# A nanobody against an Aeromonas tail fiber assembly protein

The binder covered a surface of short strands and flanking loops on a tail fiber assembly protein from Aeromonas, where hydrophobic side chains lay among polar and charged ones. The target sequence may represent a single domain of that protein.

Target sequence: MWARLNSSNIVEETVTMNPLNRYHEKLVFIECQNDVKVGWVFDGEFHPPEEKHQEPLIAAKIQLSDKIQLSDQIINIIKPAVDGGYAKPEHTQLLADWQRYRYELTLVPEQPDWPENPQWPTEPEKVI

Starting nanobody (VHH): EVQLVESGGGVVQPGGSLRLSCAASGFTFSPPFVYWYRQAAGIERELIASIIGYNVIKYADSVKGRFTISRDNSENTMYLQMNSLRAEDTGLYYCVKNRTYVYSPSDENLVWGQGTLVTVSS

This is the structural model for those sequences.
Amino acid sequence: MWARLNSSNIVEETVTMNPLNRYHEKLVFIECQNDVKVGWVFDGEFHPPEEKHQEPLIAAKIQLSDKIQLSDQIINIIKPAVDGGYAKPEHTQLLADWQRYRYELTLVPEQPDWPENPQWPTEPEKVI
Amino acid sequence: EVQLVESGGGVVQPGGSLRLSCAASGFTFSPPFVYWYRQAAGIERELIASIIGYNVIKYADSVKGRFTISRDNSENTMYLQMNSLRAEDTGLYYCVKNRTYVYSPSDENLVWGQGTLVTVSS
């Protein structure tokens, strides 16, 4: 993977194909590992950006989105086996726990202290 | 057609200084990436200094604090200022540039100079 830098050495774009002869010839691209993202900083190595001041609403929405994505990934892995009747017994309970957690996440934006002090439900065990 | 020519090598006493120059020619657009390597007799080449990205400068621990890499913004000339020279700095010094603004650690499309000899001896 390749990261395009701006003049402050911040990643503006990532591409999966060698950028040679595909972009304006003066654009700086540095080959990188697949975990590098837009907004990362280059100082000889690639680093995640330092956490910057964000509006509370934006920060809370990002946390909510990440938690829902994880819950959806876990549910999608185990639900077909539970529905098909061939899942291990512990996975039936695990599915129920993650489905409850996901539902509780959808209620977090309704809390009085949203978005500044959200109270997150307890995450179930990740036994896979 | 694309060439790098080093100059400024020579014989110097321990503790002395040298300034190496590297003139690039034949580039339509010279990328800002600059590297200096050295090679002592019987040893593999060592990367000692580089400029990559937008003025990100890195040095090998063996030369940090003693050597300074730079380049001329108006010409395709690159420099290595070497201070507090030691006998172990003796070797053949090469300047190196990328052909393009695309950098890869595994990229074999580098342009090498012929090298300039530095001898640090009493």

Residues are numbered sequentially along each chain, not by an antibody scheme. All structures were predicted, and every effect on binding was a computational judgment of the modelled interface, not a measurement.

Initially, the binder's CDR1 lay against target E25, K26 and V28. CDR2 reached the target's N-terminal segment and F42 to G44, while CDR3 ran along the target strand from V28 to E31. Each variant was built on the running best, which at first was the starting design.

## Around target F42 and the neighboring strand

The first replacement, V56→F, changed a CDR2 valine that rested against target F42 and D43. In the prediction, it seemed to diminish affinity, and it was dropped. The binder could no longer be placed reliably, so the new contacts were unknown. A phenyl ring may have been too bulky for this spot.

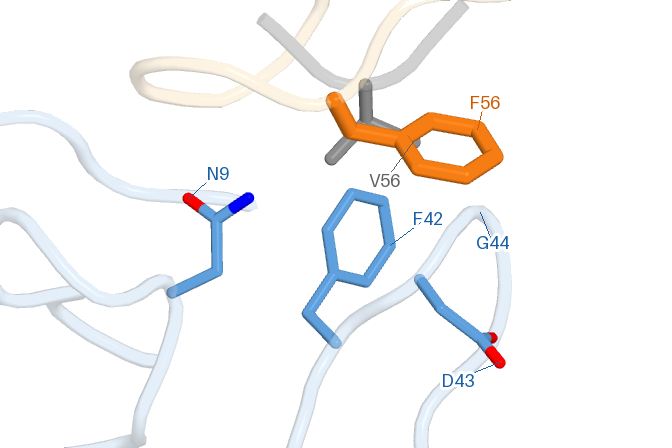
V56→F is shown near target N9, F42, D43 and G44, with the old side chain in gray, the new one in orange and target residues in blue. Dashes in these pictures mark polar contacts in a single prediction; the text follows the consensus of the predictions, so the two can differ.

F33→Y + V56→N added a hydroxyl to the CDR1 ring touching target V28 and put an amide in place of the valine beside target F42 and D43. The pair was predicted to be unfavorable for binding and was set aside. No trustworthy pose emerged. Both replacements added polarity at hydrophobic contacts, and either could have been responsible.

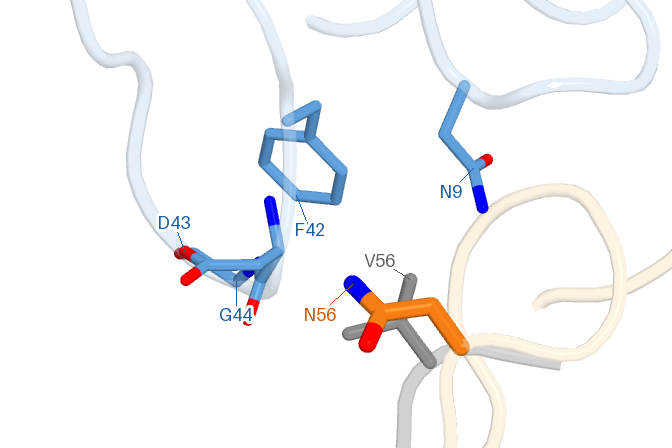
V56→N is shown with target N9, F42, D43 and G44.

I52→S + Y103→R altered a CDR2 isoleucine lying on target F42 and a CDR3 tyrosine that touched target I30 and made backbone hydrogen bonds with target F29 and E31. As a result of the pair, a great deal of predicted affinity was lost, and neither replacement was kept. The model of the complex was uncertain. Serine may have left target F42 poorly covered, but this variant could not separate the two effects.

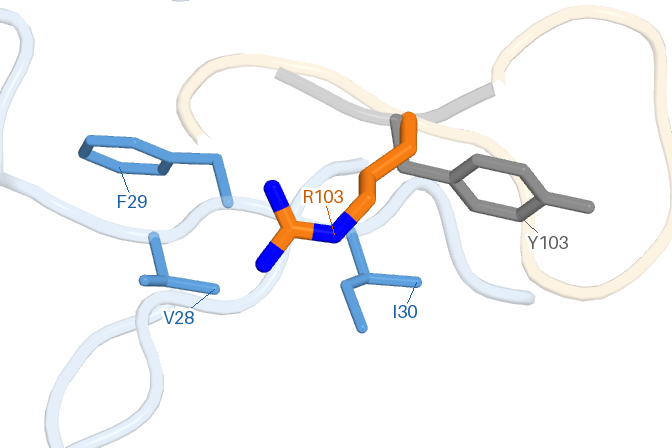
Y103→R is shown beside target V28, F29 and I30.

V56→I + N98→E enlarged the valine on target F42 and D43 by one carbon and placed an acid at a CDR3 position with no consistent target contact. Computed affinity for the target was roughly maintained, and the starting design remained the running best. Binder I56 kept both neighbors and also reached target N9, while binder E98 found no lasting partner. Binder K58 gained a hydrogen bond to the backbone of target D43, but binder Y101 lost its contacts with target K26, V28 and F29. These gains and losses may have cancelled.

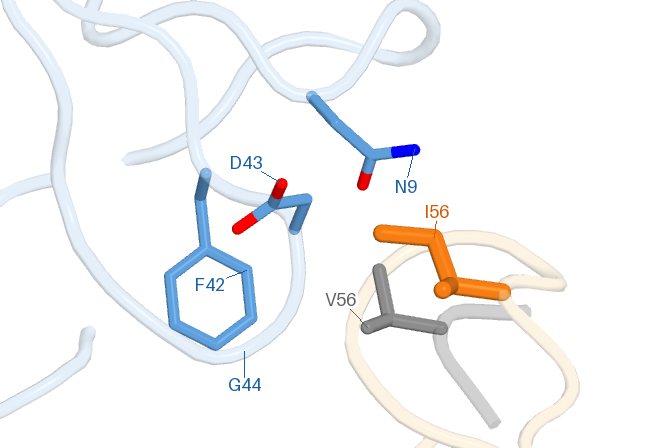
V56→I is shown with target N9, F42, D43 and G44.

## CDR1 and the target loop at E25 and K26

F29→W enlarged the binder's CDR1 phenylalanine, which leaned on target E25 and K26. The modelled interaction was essentially undisturbed in strength, and the replacement was not adopted. The tryptophan touched only target K26. Elsewhere, binder K58 formed a hydrogen bond to the backbone of target D43, and binder V56 lost touch with target F42. The larger ring apparently found no extra surface to use.

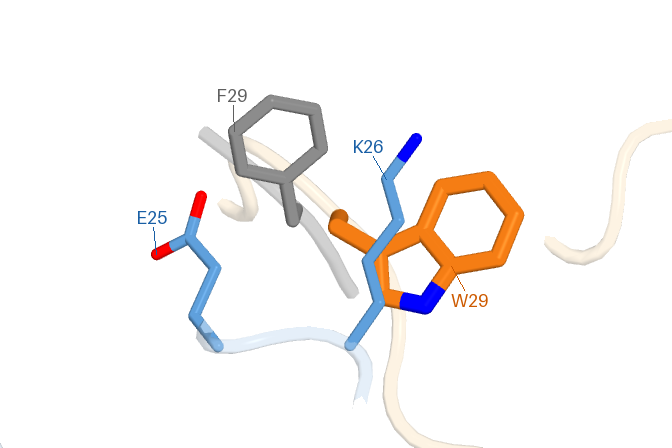
The binder's F29→W is shown against target E25 and K26.

## CDR2 and its surroundings

G53→L put a branched side chain on a CDR2 glycine that only grazed target L5, N9, V28, I30 and F42. Predicted binding to the target dropped, so the glycine stayed. No dependable arrangement of the complex was found. With target residues so close on several sides, there was probably no room for leucine.

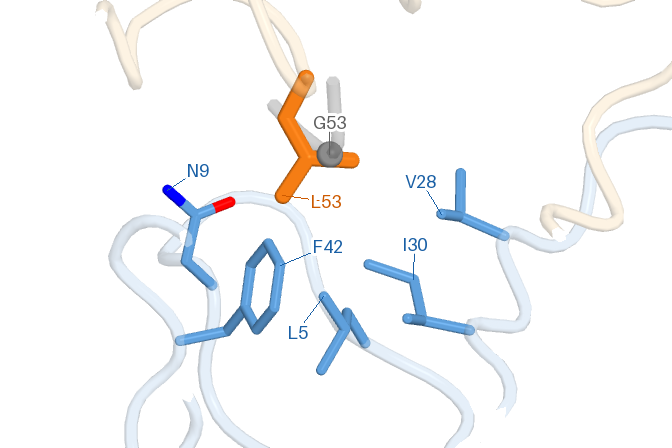
G53→L is shown among target L5, N9, V28, I30 and F42.

Y54→R replaced the CDR2 tyrosine that nestled among target L5, N6, S7, N9 and V28, its backbone hydrogen-bonded to target N9. The replacement seemed to diminish computed affinity and was discarded. The binder's position became uncertain. A flexible, charged side chain was likely a poor substitute for a flat ring on this partly hydrophobic patch.

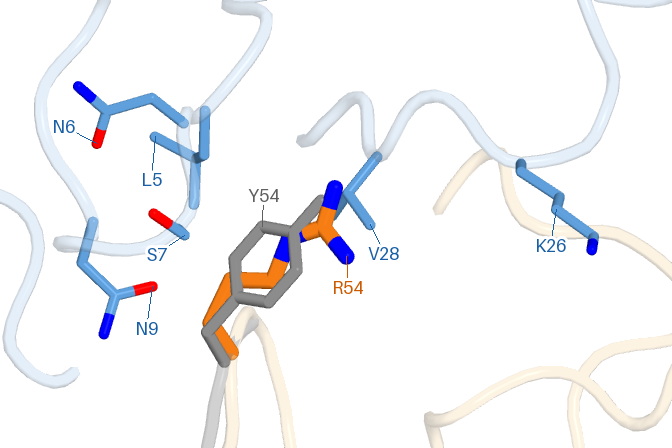
Y54→R is shown with target L5, N6, S7, N9, K26 and V28.

N55→S + T100→G shortened a CDR2 asparagine with no persistent target contact and removed the CDR3 side chain that met target L20. The combination was unfavorable for predicted binding, leaving the running best unchanged. The model was too uncertain to show new contacts. Glycine could have given up that packing and loosened CDR3, although the serine might also have contributed.

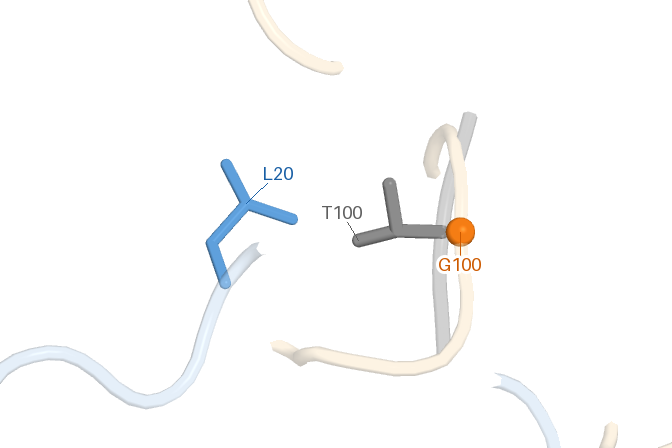
T100→G is shown next to target L20.

I52→M exchanged the isoleucine on target F42 for a longer, unbranched hydrophobic residue. As a result, predicted affinity toward the target was gained, and this variant became the running best. Methionine touched the same target residue, so the contacts alone did not explain the gain. Its flexibility may have allowed a closer fit against the ring.

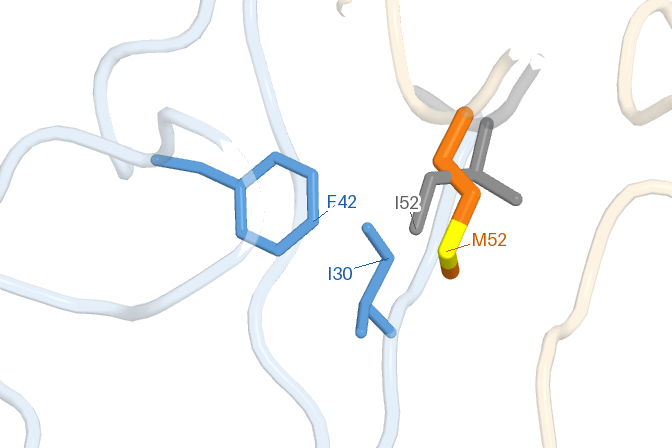
I52→M is shown with target I30 and F42.

## CDR3 along the target strand from V28 to C32

Y54→F + P105→F was built on the binder carrying M52. In that design, the CDR2 tyrosine lay against target L5, N6, S7 and V28 with a backbone hydrogen bond to target N9, and the CDR3 proline touched target E31. Computed affinity for the target improved, and both replacements were carried forward.

Binder F54 retained the tyrosine's contacts and also packed against target N9. Binder F105 touched target E31 and C32 and made a backbone hydrogen bond to the former. Binder M52 now reached target I30, while binder S104 lost its hydrogen bond to target E31. A less polar ring in CDR2 could have helped, as could the larger side chain and free backbone NH that came with replacing proline. Neither replacement was tested alone.

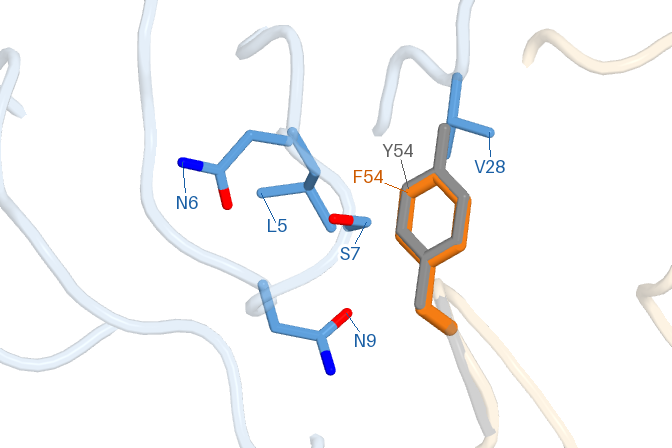
Y54→F is shown among target L5, N6, S7, N9 and V28.

Y103→R was next made by itself, at the CDR3 tyrosine that touched target I30 and paired with the backbone of target F29 and E31. Due to this replacement, the modelled interaction was reinforced, and the arginine joined the running best. The backbone pairing persisted, binder R103 and M52 both lacked the earlier contact with target I30, and binder P32 came against target V28.

These contacts offered no clear explanation. A positive charge may have suited the surroundings of target E31, though no salt bridge appeared. The result cast suspicion on the serine in the earlier I52→S + Y103→R pair, although the rest of the binder had changed since then.

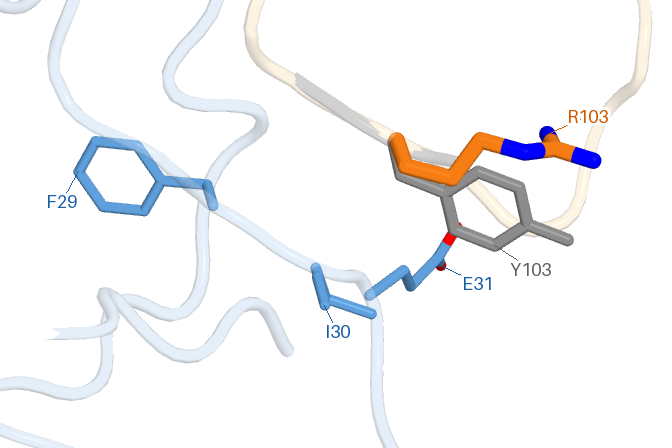
Y103→R is shown alongside target F29, I30 and E31.

T100→D + F105→M changed two CDR3 residues, the threonine on target L20 and the phenylalanine on target E31 and C32. Given this pair, predicted binding dropped steeply, and the variant was rejected. Binder D100 still touched target L20. Binder M105 kept the packing and backbone hydrogen bond at target E31 but missed target C32, and binder S104 lost a hydrogen bond it had formed with target W2. Pressing a charge against leucine may have been costly, though the loss of the ring could not be excluded as a cause.

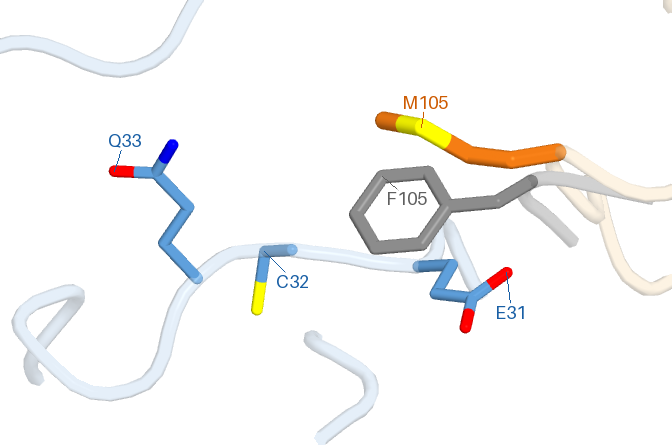
F105→M is shown near target E31, C32 and Q33.

Y101→F + F105→R removed the hydroxyl from the CDR3 tyrosine that lay on target E25, K26 and V28 and paired with the backbone of target F29. It also replaced the ring on target E31 and C32. The pair seemed to leave predicted affinity about intact and was not taken forward. Binder F101 preserved the tyrosine's contacts, suggesting that the hydroxyl was dispensable. Binder R105, like methionine before it, held on to target E31 but not C32. Because that loss was tolerated here, T100→D became the likelier cause of the preceding drop.

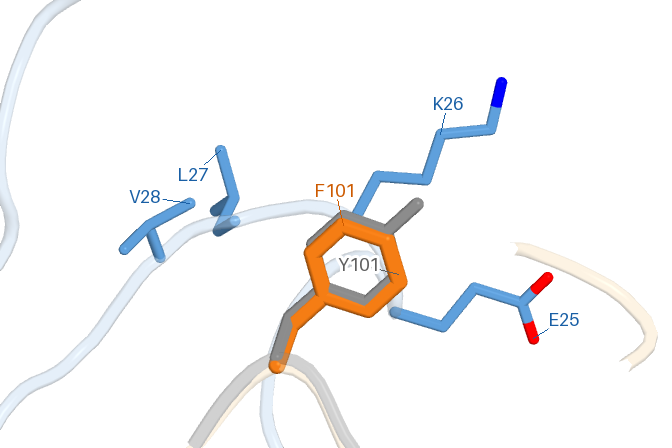
Y101→F is shown with target E25, K26, L27 and V28.

## The patch formed by target L5 to N9 and V28

F54→L + R103→K replaced the CDR2 ring that contacted target L5, N6, S7, N9 and V28, along with the CDR3 arginine whose backbone paired with target F29 and E31. The pair was computed to be unfavorable for binding and was not retained. Binder L54 packed only against target S7, though its backbone hydrogen bond to target N9 survived. Binder K103 kept the strand pairing and touched target I30, while binder V56 lost a contact with target N9. The leucine's smaller footprint was a plausible cause, but two residues had changed at once.

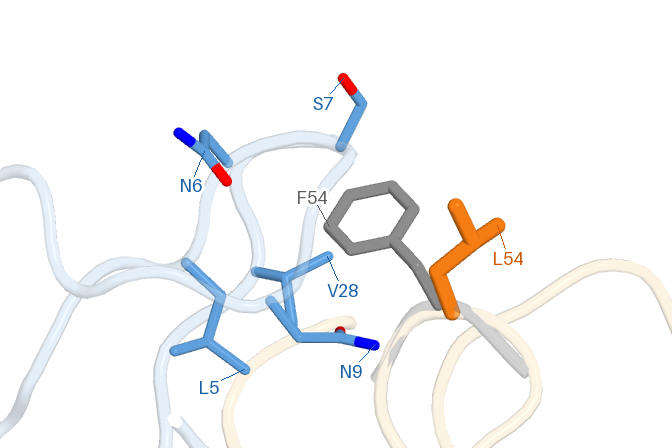
F54→L is shown with target L5, N6, S7, N9 and V28.

F54→L alone removed the same ring from the same target patch while leaving binder R103 in place. As a result, much of the predicted affinity was lost, and the phenylalanine stayed. Leucine again kept only the packing against target S7 and the backbone hydrogen bond to target N9. A new hydrogen bond from binder K58 to the backbone of target D43 did not make up the difference. The patch probably needed the breadth of an aromatic ring as well as its hydrophobicity. The milder decline in the paired variant suggested that lysine had cushioned the loss.

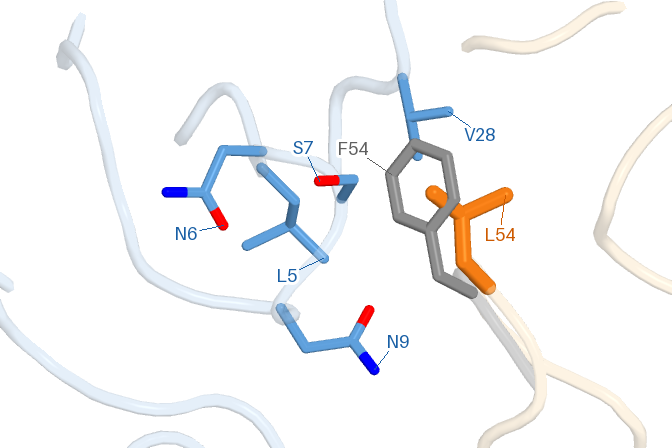
The single replacement F54→L is shown among target L5, N6, S7, N9 and V28.

## The whole interface

The best design overall carried I52→M + Y54→F + Y103→R + P105→F. Its interface was modelled with confidence, and its predicted binding was far better than that of the starting design.

Final sequence: EVQLVESGGGVVQPGGSLRLSCAASGFTFSPPFVYWYRQAAGIERELIASIMGFNVIKYADSVKGRFTISRDNSENTMYLQMNSLRAEDTGLYYCVKNRTYVRSFSDENLVWGQGTLVTVSS

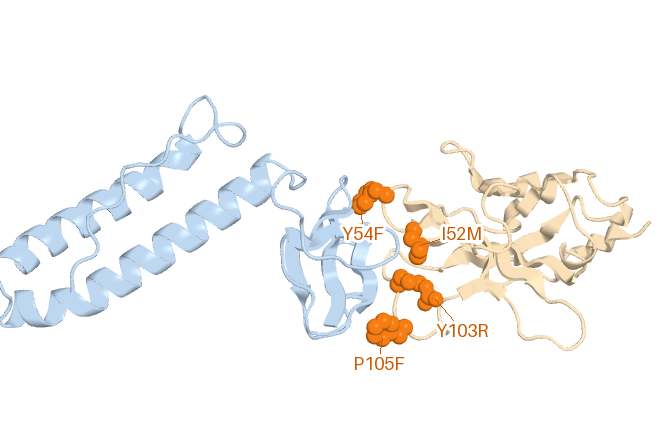
The final complex is shown with the target in pale blue, the binder in pale orange and the side chains that differ from the start as orange spheres.

In CDR2, the predictions favored an aromatic ring at binder position 54, spanning target L5, N6, S7, N9 and V28, and a flexible hydrophobic methionine at binder position 52 against target F42. They also favored keeping glycine at binder position 53 and a compact aliphatic residue, valine or possibly isoleucine, at 56.

In CDR3, the favored design made backbone hydrogen bonds from binder positions 101, 103 and 105 to target F29 and E31, while binder T100 and V102 covered target L20. Either tyrosine or phenylalanine appeared to serve at binder position 101, and arginine was preferred to tyrosine at 103. Phenylalanine at 105 was part of a gain, though arginine also seemed acceptable there.

The predictions argued against leucine or arginine at binder position 54 and against bulky residues at 53 or 56. Less certainly, because the evidence came from paired replacements, they also discouraged added polarity at binder positions 33, 52 and 56, and glycine or aspartate at 100.